# Changes to a minibinder against an ADP-ribosylglycohydrolase family protein

The target was an ADP-ribosylglycohydrolase family protein from Streptomycetaceae, possibly a single domain of it. Its site comprised a nonpolar strand together with helices and loops bearing leucines, glutamines and acidic residues.

Target sequence: MAATLSAYAVANAAHVSQSWAWKARDAGIIHAPYTEEDVIALQVYACVAQLVWPGERRVRSEKHGLELWQSLAVNAAREAMSDPLTSAETVLWVLQDAALLATTAGERAALELDQLRGRTAFRLPLGEWIAQVPQTLAQLPTSRPRKPRPPMTAA

Starting 88-residue binder: MKIEEAVEELEKKLIEKIENGESGSILIELKKEEYSEEELEEFAKLAKKVVEKLSEKYPNYSAVVFFEKPEDKLQAVARVYRLAEKKK

All structures and binding effects described here came from computation rather than measurement. Every change was made in the binder.

## Design 1: F66->N + Y81->K

Binder F66 lay against target E107, while Y81 touched target A99 and L100 and hydrogen-bonded to the L101 backbone. Compared with the starting design, the changes produced looser predicted binding. The variant could not be placed reliably on the target. Losing aromatic surface may have been responsible, although neither change was tested alone.

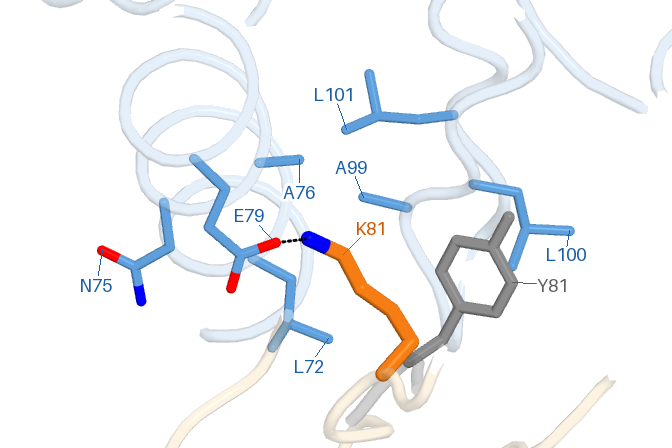
Binder Y81->K near target A99, L100 and L101, with the old side chain gray, the new one orange and target residues blue. In every panel, a dashed line is a polar contact in that particular model; the description keeps to bonds found in a majority of the models.

## Design 2: K48->E + K49->E + E85->K

K48 and K49, in the binder's second helix, made no lasting target contact, and loop residue E85 only grazed target D97. Against the starting design, the prediction was about equivalent, and the changes were not kept. The new residues were similarly uninvolved, which probably explains why charge reversal mattered little. Binder Y81 lost contact with target A99.

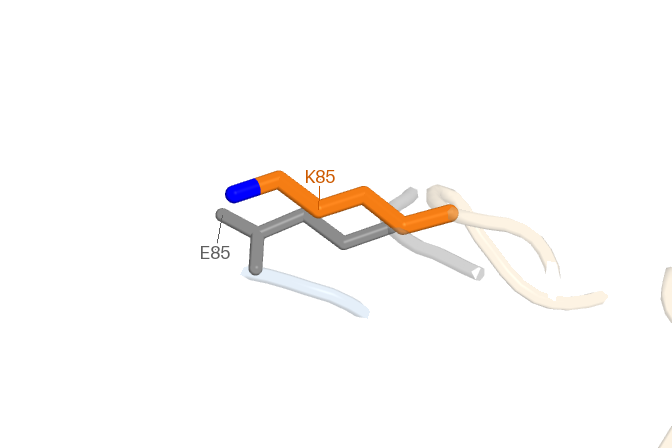
Binder E85->K, with no target residue close enough to draw.

## Design 3: Q75->M + R79->E

On the binder's third strand, Q75 brushed target L85, while R79 formed salt bridges with target D83 and E107 and rested against L101. The changes were expected to weaken binding relative to the starting design. No dependable complex emerged, plausibly because a glutamate would repel both acidic partners.

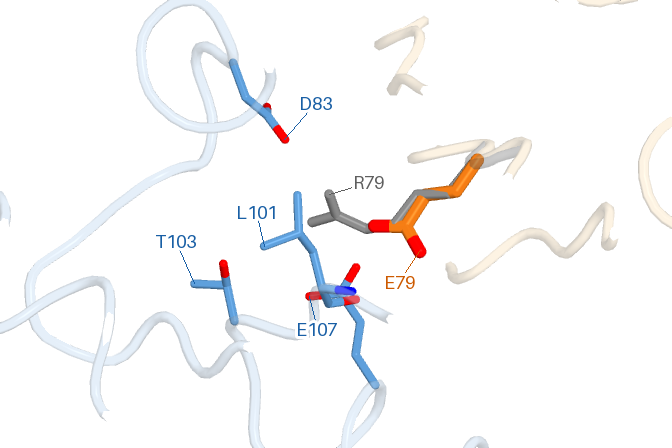
Binder R79->E, overlaid on the earlier design's pose, near target D83, L101 and E107.

## Design 4: R79->E + E85->D

Binder R79, which bridged target D83 and E107, was now replaced along with E85, at the edge of target D97. This binder was a weaker predicted hit than the starting design, which remained the best design so far. Its placement was uncertain. R79->E, shared with design 3, was the likelier cause, though it was not isolated.

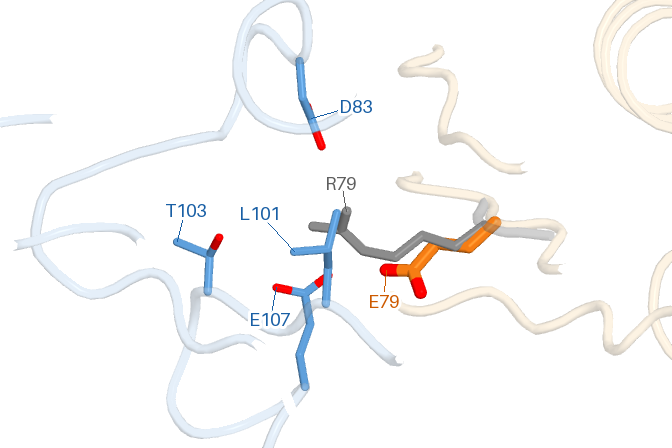
Binder R79->E beside target D83, T103 and E107, with the variant superimposed on the earlier pose.

## Design 5: S62->I

S62, on the binder's second strand, hydrogen-bonded to target Q115. Compared with the starting design, S62->I produced far tighter predicted binding and was carried forward. Isoleucine nestled against Q115, while binder Y81 gained side-chain contact with target L101 and lost A99. Burying a branched nonpolar side chain was probably worth more than a hydrogen bond that water could also supply.

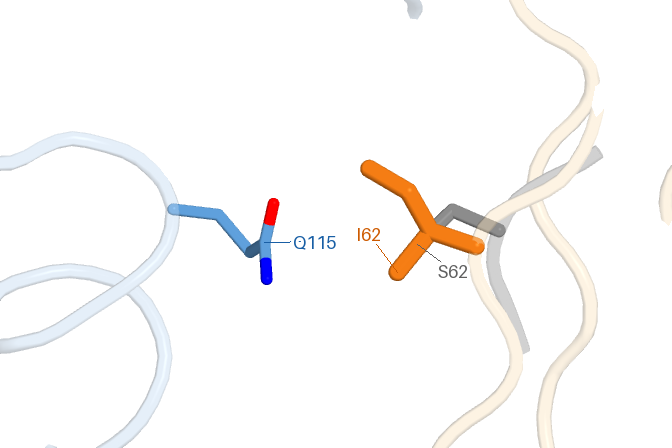
Binder S62->I next to target Q115.

## Design 6: L83->Y

Binder loop residue L83 lightly touched target L72, D97 and A98. Against design 5, the prediction was far worse. Tyrosine made fuller contact with D97 and A98, so the contacts alone did not explain the loss.

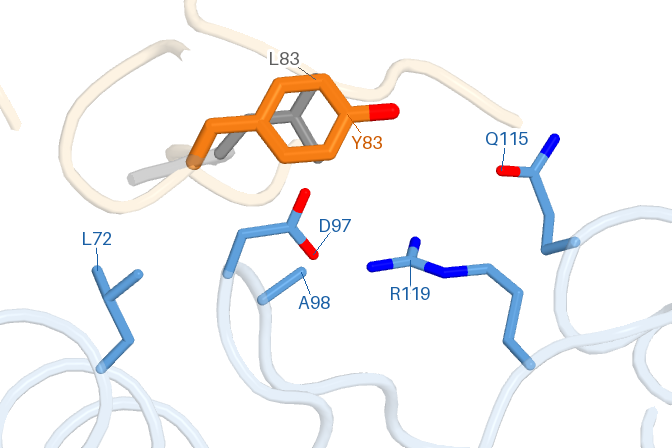
Binder L83->Y near target L72, D97 and A98.

## Design 7: S25->N + F66->W + A84->R

On the binder's first strand, S25 hydrogen-bonded to target D83, and on its second, F66 covered target E107 and A110. Loop residue A84 sat against target L68 and D97, sharing a backbone hydrogen bond with the latter. The changes were expected to make binding much weaker than in design 5. The binding geometry was unresolved. All three replacements were larger and may have crowded the interface.

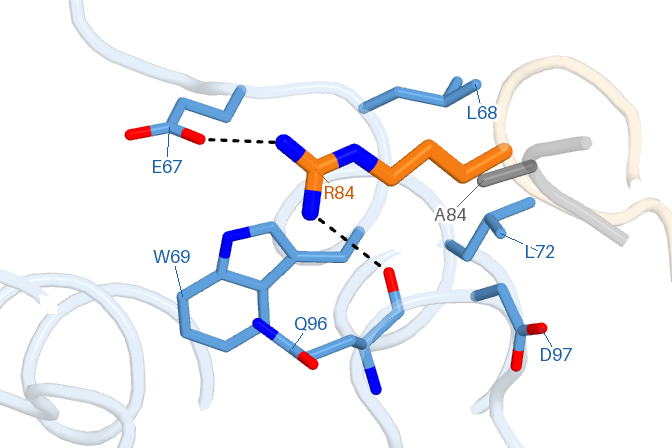
Binder A84->R near target L68, W69 and D97.

## Design 8: R79->F + A84->W

Binder R79 paired with target D83 and E107 and, in design 5, hydrogen-bonded to the L101 backbone; A84 adjoined target L68 and D97. The doubly changed binder was a far weaker predicted hit than the best design so far. It could not be positioned with confidence. Phenylalanine cannot form salt bridges, and tryptophan may not have fitted the space alanine occupied.

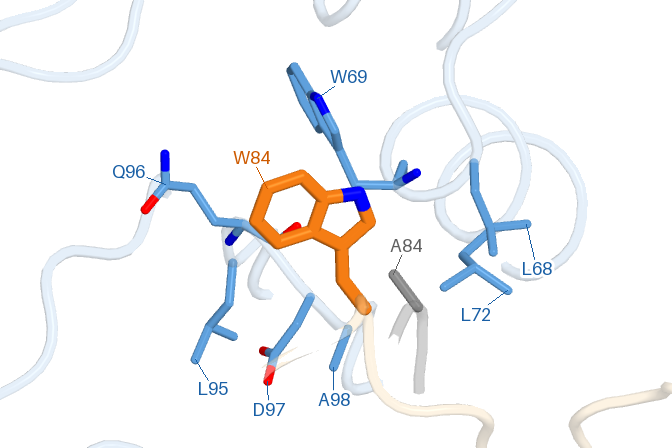
Binder A84->W, overlaid on the earlier pose, near target L68, W69 and D97.

## Design 9: S25->K + I62->Q + R82->Y

Binder S25 hydrogen-bonded to target D83, I62 met target Q115, and third-strand R82 lay along target L72. Compared with design 5, the changes produced much looser modelled binding. No trustworthy arrangement was found. Giving up the favorable isoleucine probably contributed, but the three effects could not be separated.

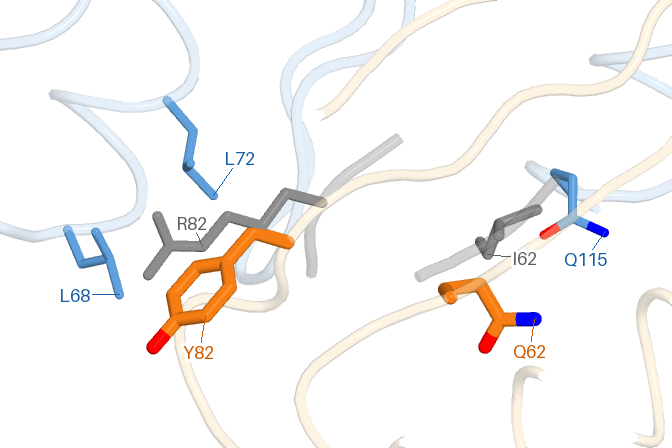
Binder R82->Y and I62->Q with target L68, L72 and Q115.

## Design 10: R79->Y + R82->V + A84->Y

Binder R79 engaged target D83, E107 and L101, R82 touched target L72, and A84 met target L68 and D97. Against design 5, the computed result was far worse. The new contacts could not be established. Lost salt bridges and added bulk at position 84 were both plausible causes.

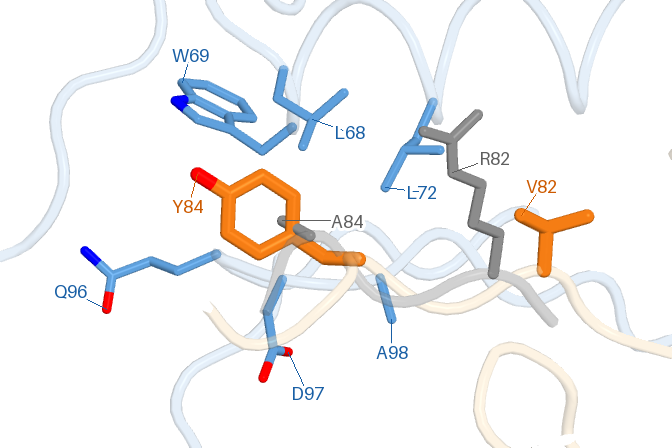
Binder A84->Y and R82->V near target L68, L72 and D97.

## Design 11: R79->Y

Only binder R79, the partner of target D83, E107 and the L101 backbone, was changed. Binding was expected to be much weaker than in design 5. The model gave no reliable placement. This single change suggested that the acidic pair called for a positive side chain, consistent with the losses in designs carrying glutamate or phenylalanine here.

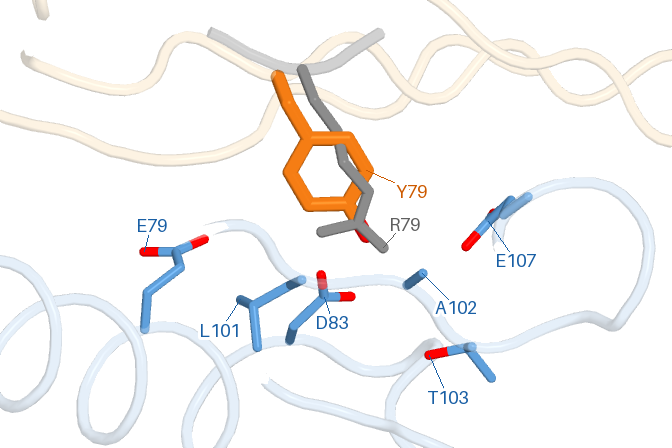
Binder R79->Y among target D83, L101 and E107.

## Design 12: G24->A

G24, on the binder's first strand, skimmed target E79. The binder with G24->A was a weaker predicted hit than design 5. Alanine likewise scarcely reached E79. Binder L83 gained contact with target D97, but S25 lost its hydrogen bond to target D83, suggesting that the added methyl group disturbed the local strand geometry.

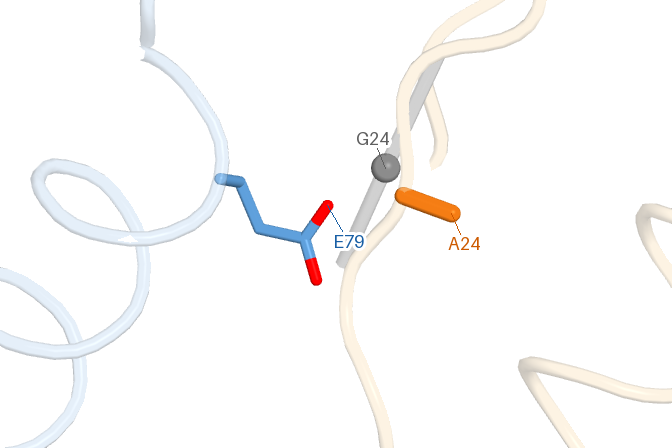
Binder G24->A beside target E79.

## Design 13: L83->N

Binder L83 made only marginal contact with target L72, D97 and A98. Against design 5, L83->N was predicted to be far worse. Asparagine settled against D97, which did not explain the result. Because tyrosine also fared poorly, leucine may have supported the loop's shape in a way neither more polar residue could.

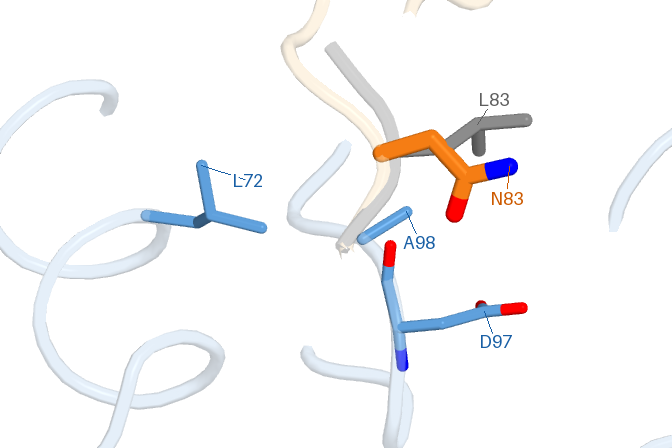
Binder L83->N near target L72, D97 and A98.

## Design 14: V77->I + Y81->F

On the binder's third strand, V77 touched target E107, while Y81 lay over target L100 and L101 and hydrogen-bonded to the L101 backbone. The changes were expected to strengthen binding over design 5, and both were kept. I77 and F81 retained those packing partners, though the hydrogen bond disappeared. The bond thus seemed dispensable, and a more nonpolar face may have fitted better, but neither change could be credited alone.

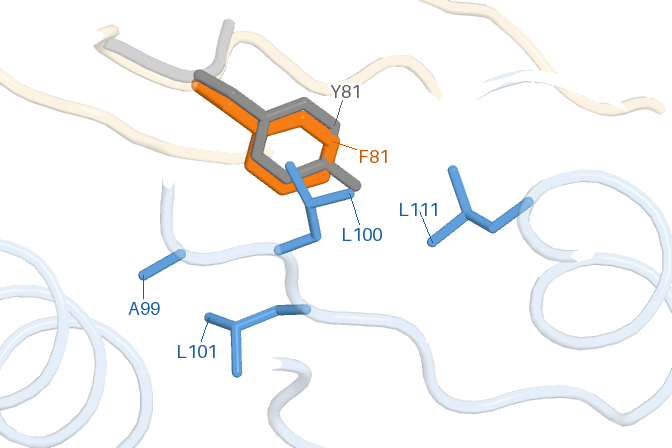
Binder Y81->F near target A99, L100, L101 and L111.

## Design 15: E22->R + L27->Q + R82->L

Binder loop residue E22 grazed target E79, first-strand L27 rested on target L85, and R82 touched target L72. This binder was a stronger predicted hit than design 14, and all three changes were kept. R22 lay against E79 and formed a salt bridge with it, while Q27 and L82 preserved the earlier contacts. Replacing like charges with an opposite pair may have helped, as may matching leucine with leucine; the contributions were not separated.

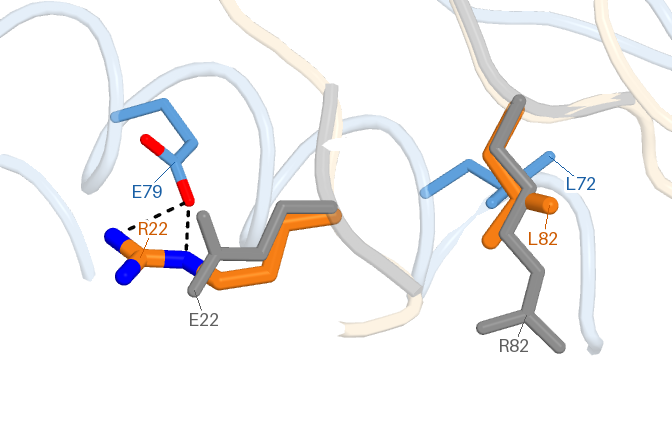
Binder R82->L and E22->R with target L72 and E79.

## The final design and the target's preferences

Design 15 was the best overall, with far better predicted binding than the start and a confidently modelled interface. It carried E22->R + L27->Q + S62->I + V77->I + Y81->F + R82->L.

Final sequence: MKIEEAVEELEKKLIEKIENGRSGSIQIELKKEEYSEEELEEFAKLAKKVVEKLSEKYPNYIAVVFFEKPEDKLQAIARVFLLAEKKK

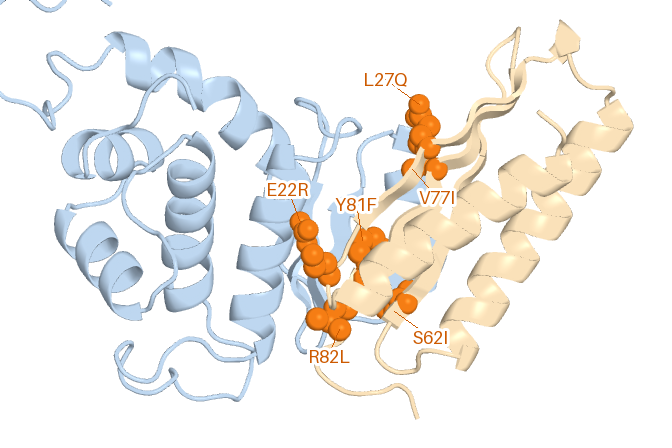
The final complex, with the target pale blue, the binder pale orange and side chains differing from the start as orange spheres.

The predictions favored positive binder residues opposite the target's acids: most clearly R79 against D83 and E107, with K17 and R22 also pairing with E79. They also favored a nonpolar face on the binder's strands. I62 against target Q115 had the most direct support, and was joined by V64 on the same glutamine, F66 and I77 around target E107, F81 over target L100 and L101, and L82 against target L72. Binder S25 and E68 supplied hydrogen bonds to target D83 and T104, respectively, and small A84 paired its backbone with target D97.

The predictions disfavored replacing binder R79 with acidic or aromatic residues, G24 with alanine, or L83 with tyrosine or asparagine. Larger residues at binder positions 25 and 84, and loss of the rings at 66 and 81, also appeared unfavorable, although that evidence came only from combined changes.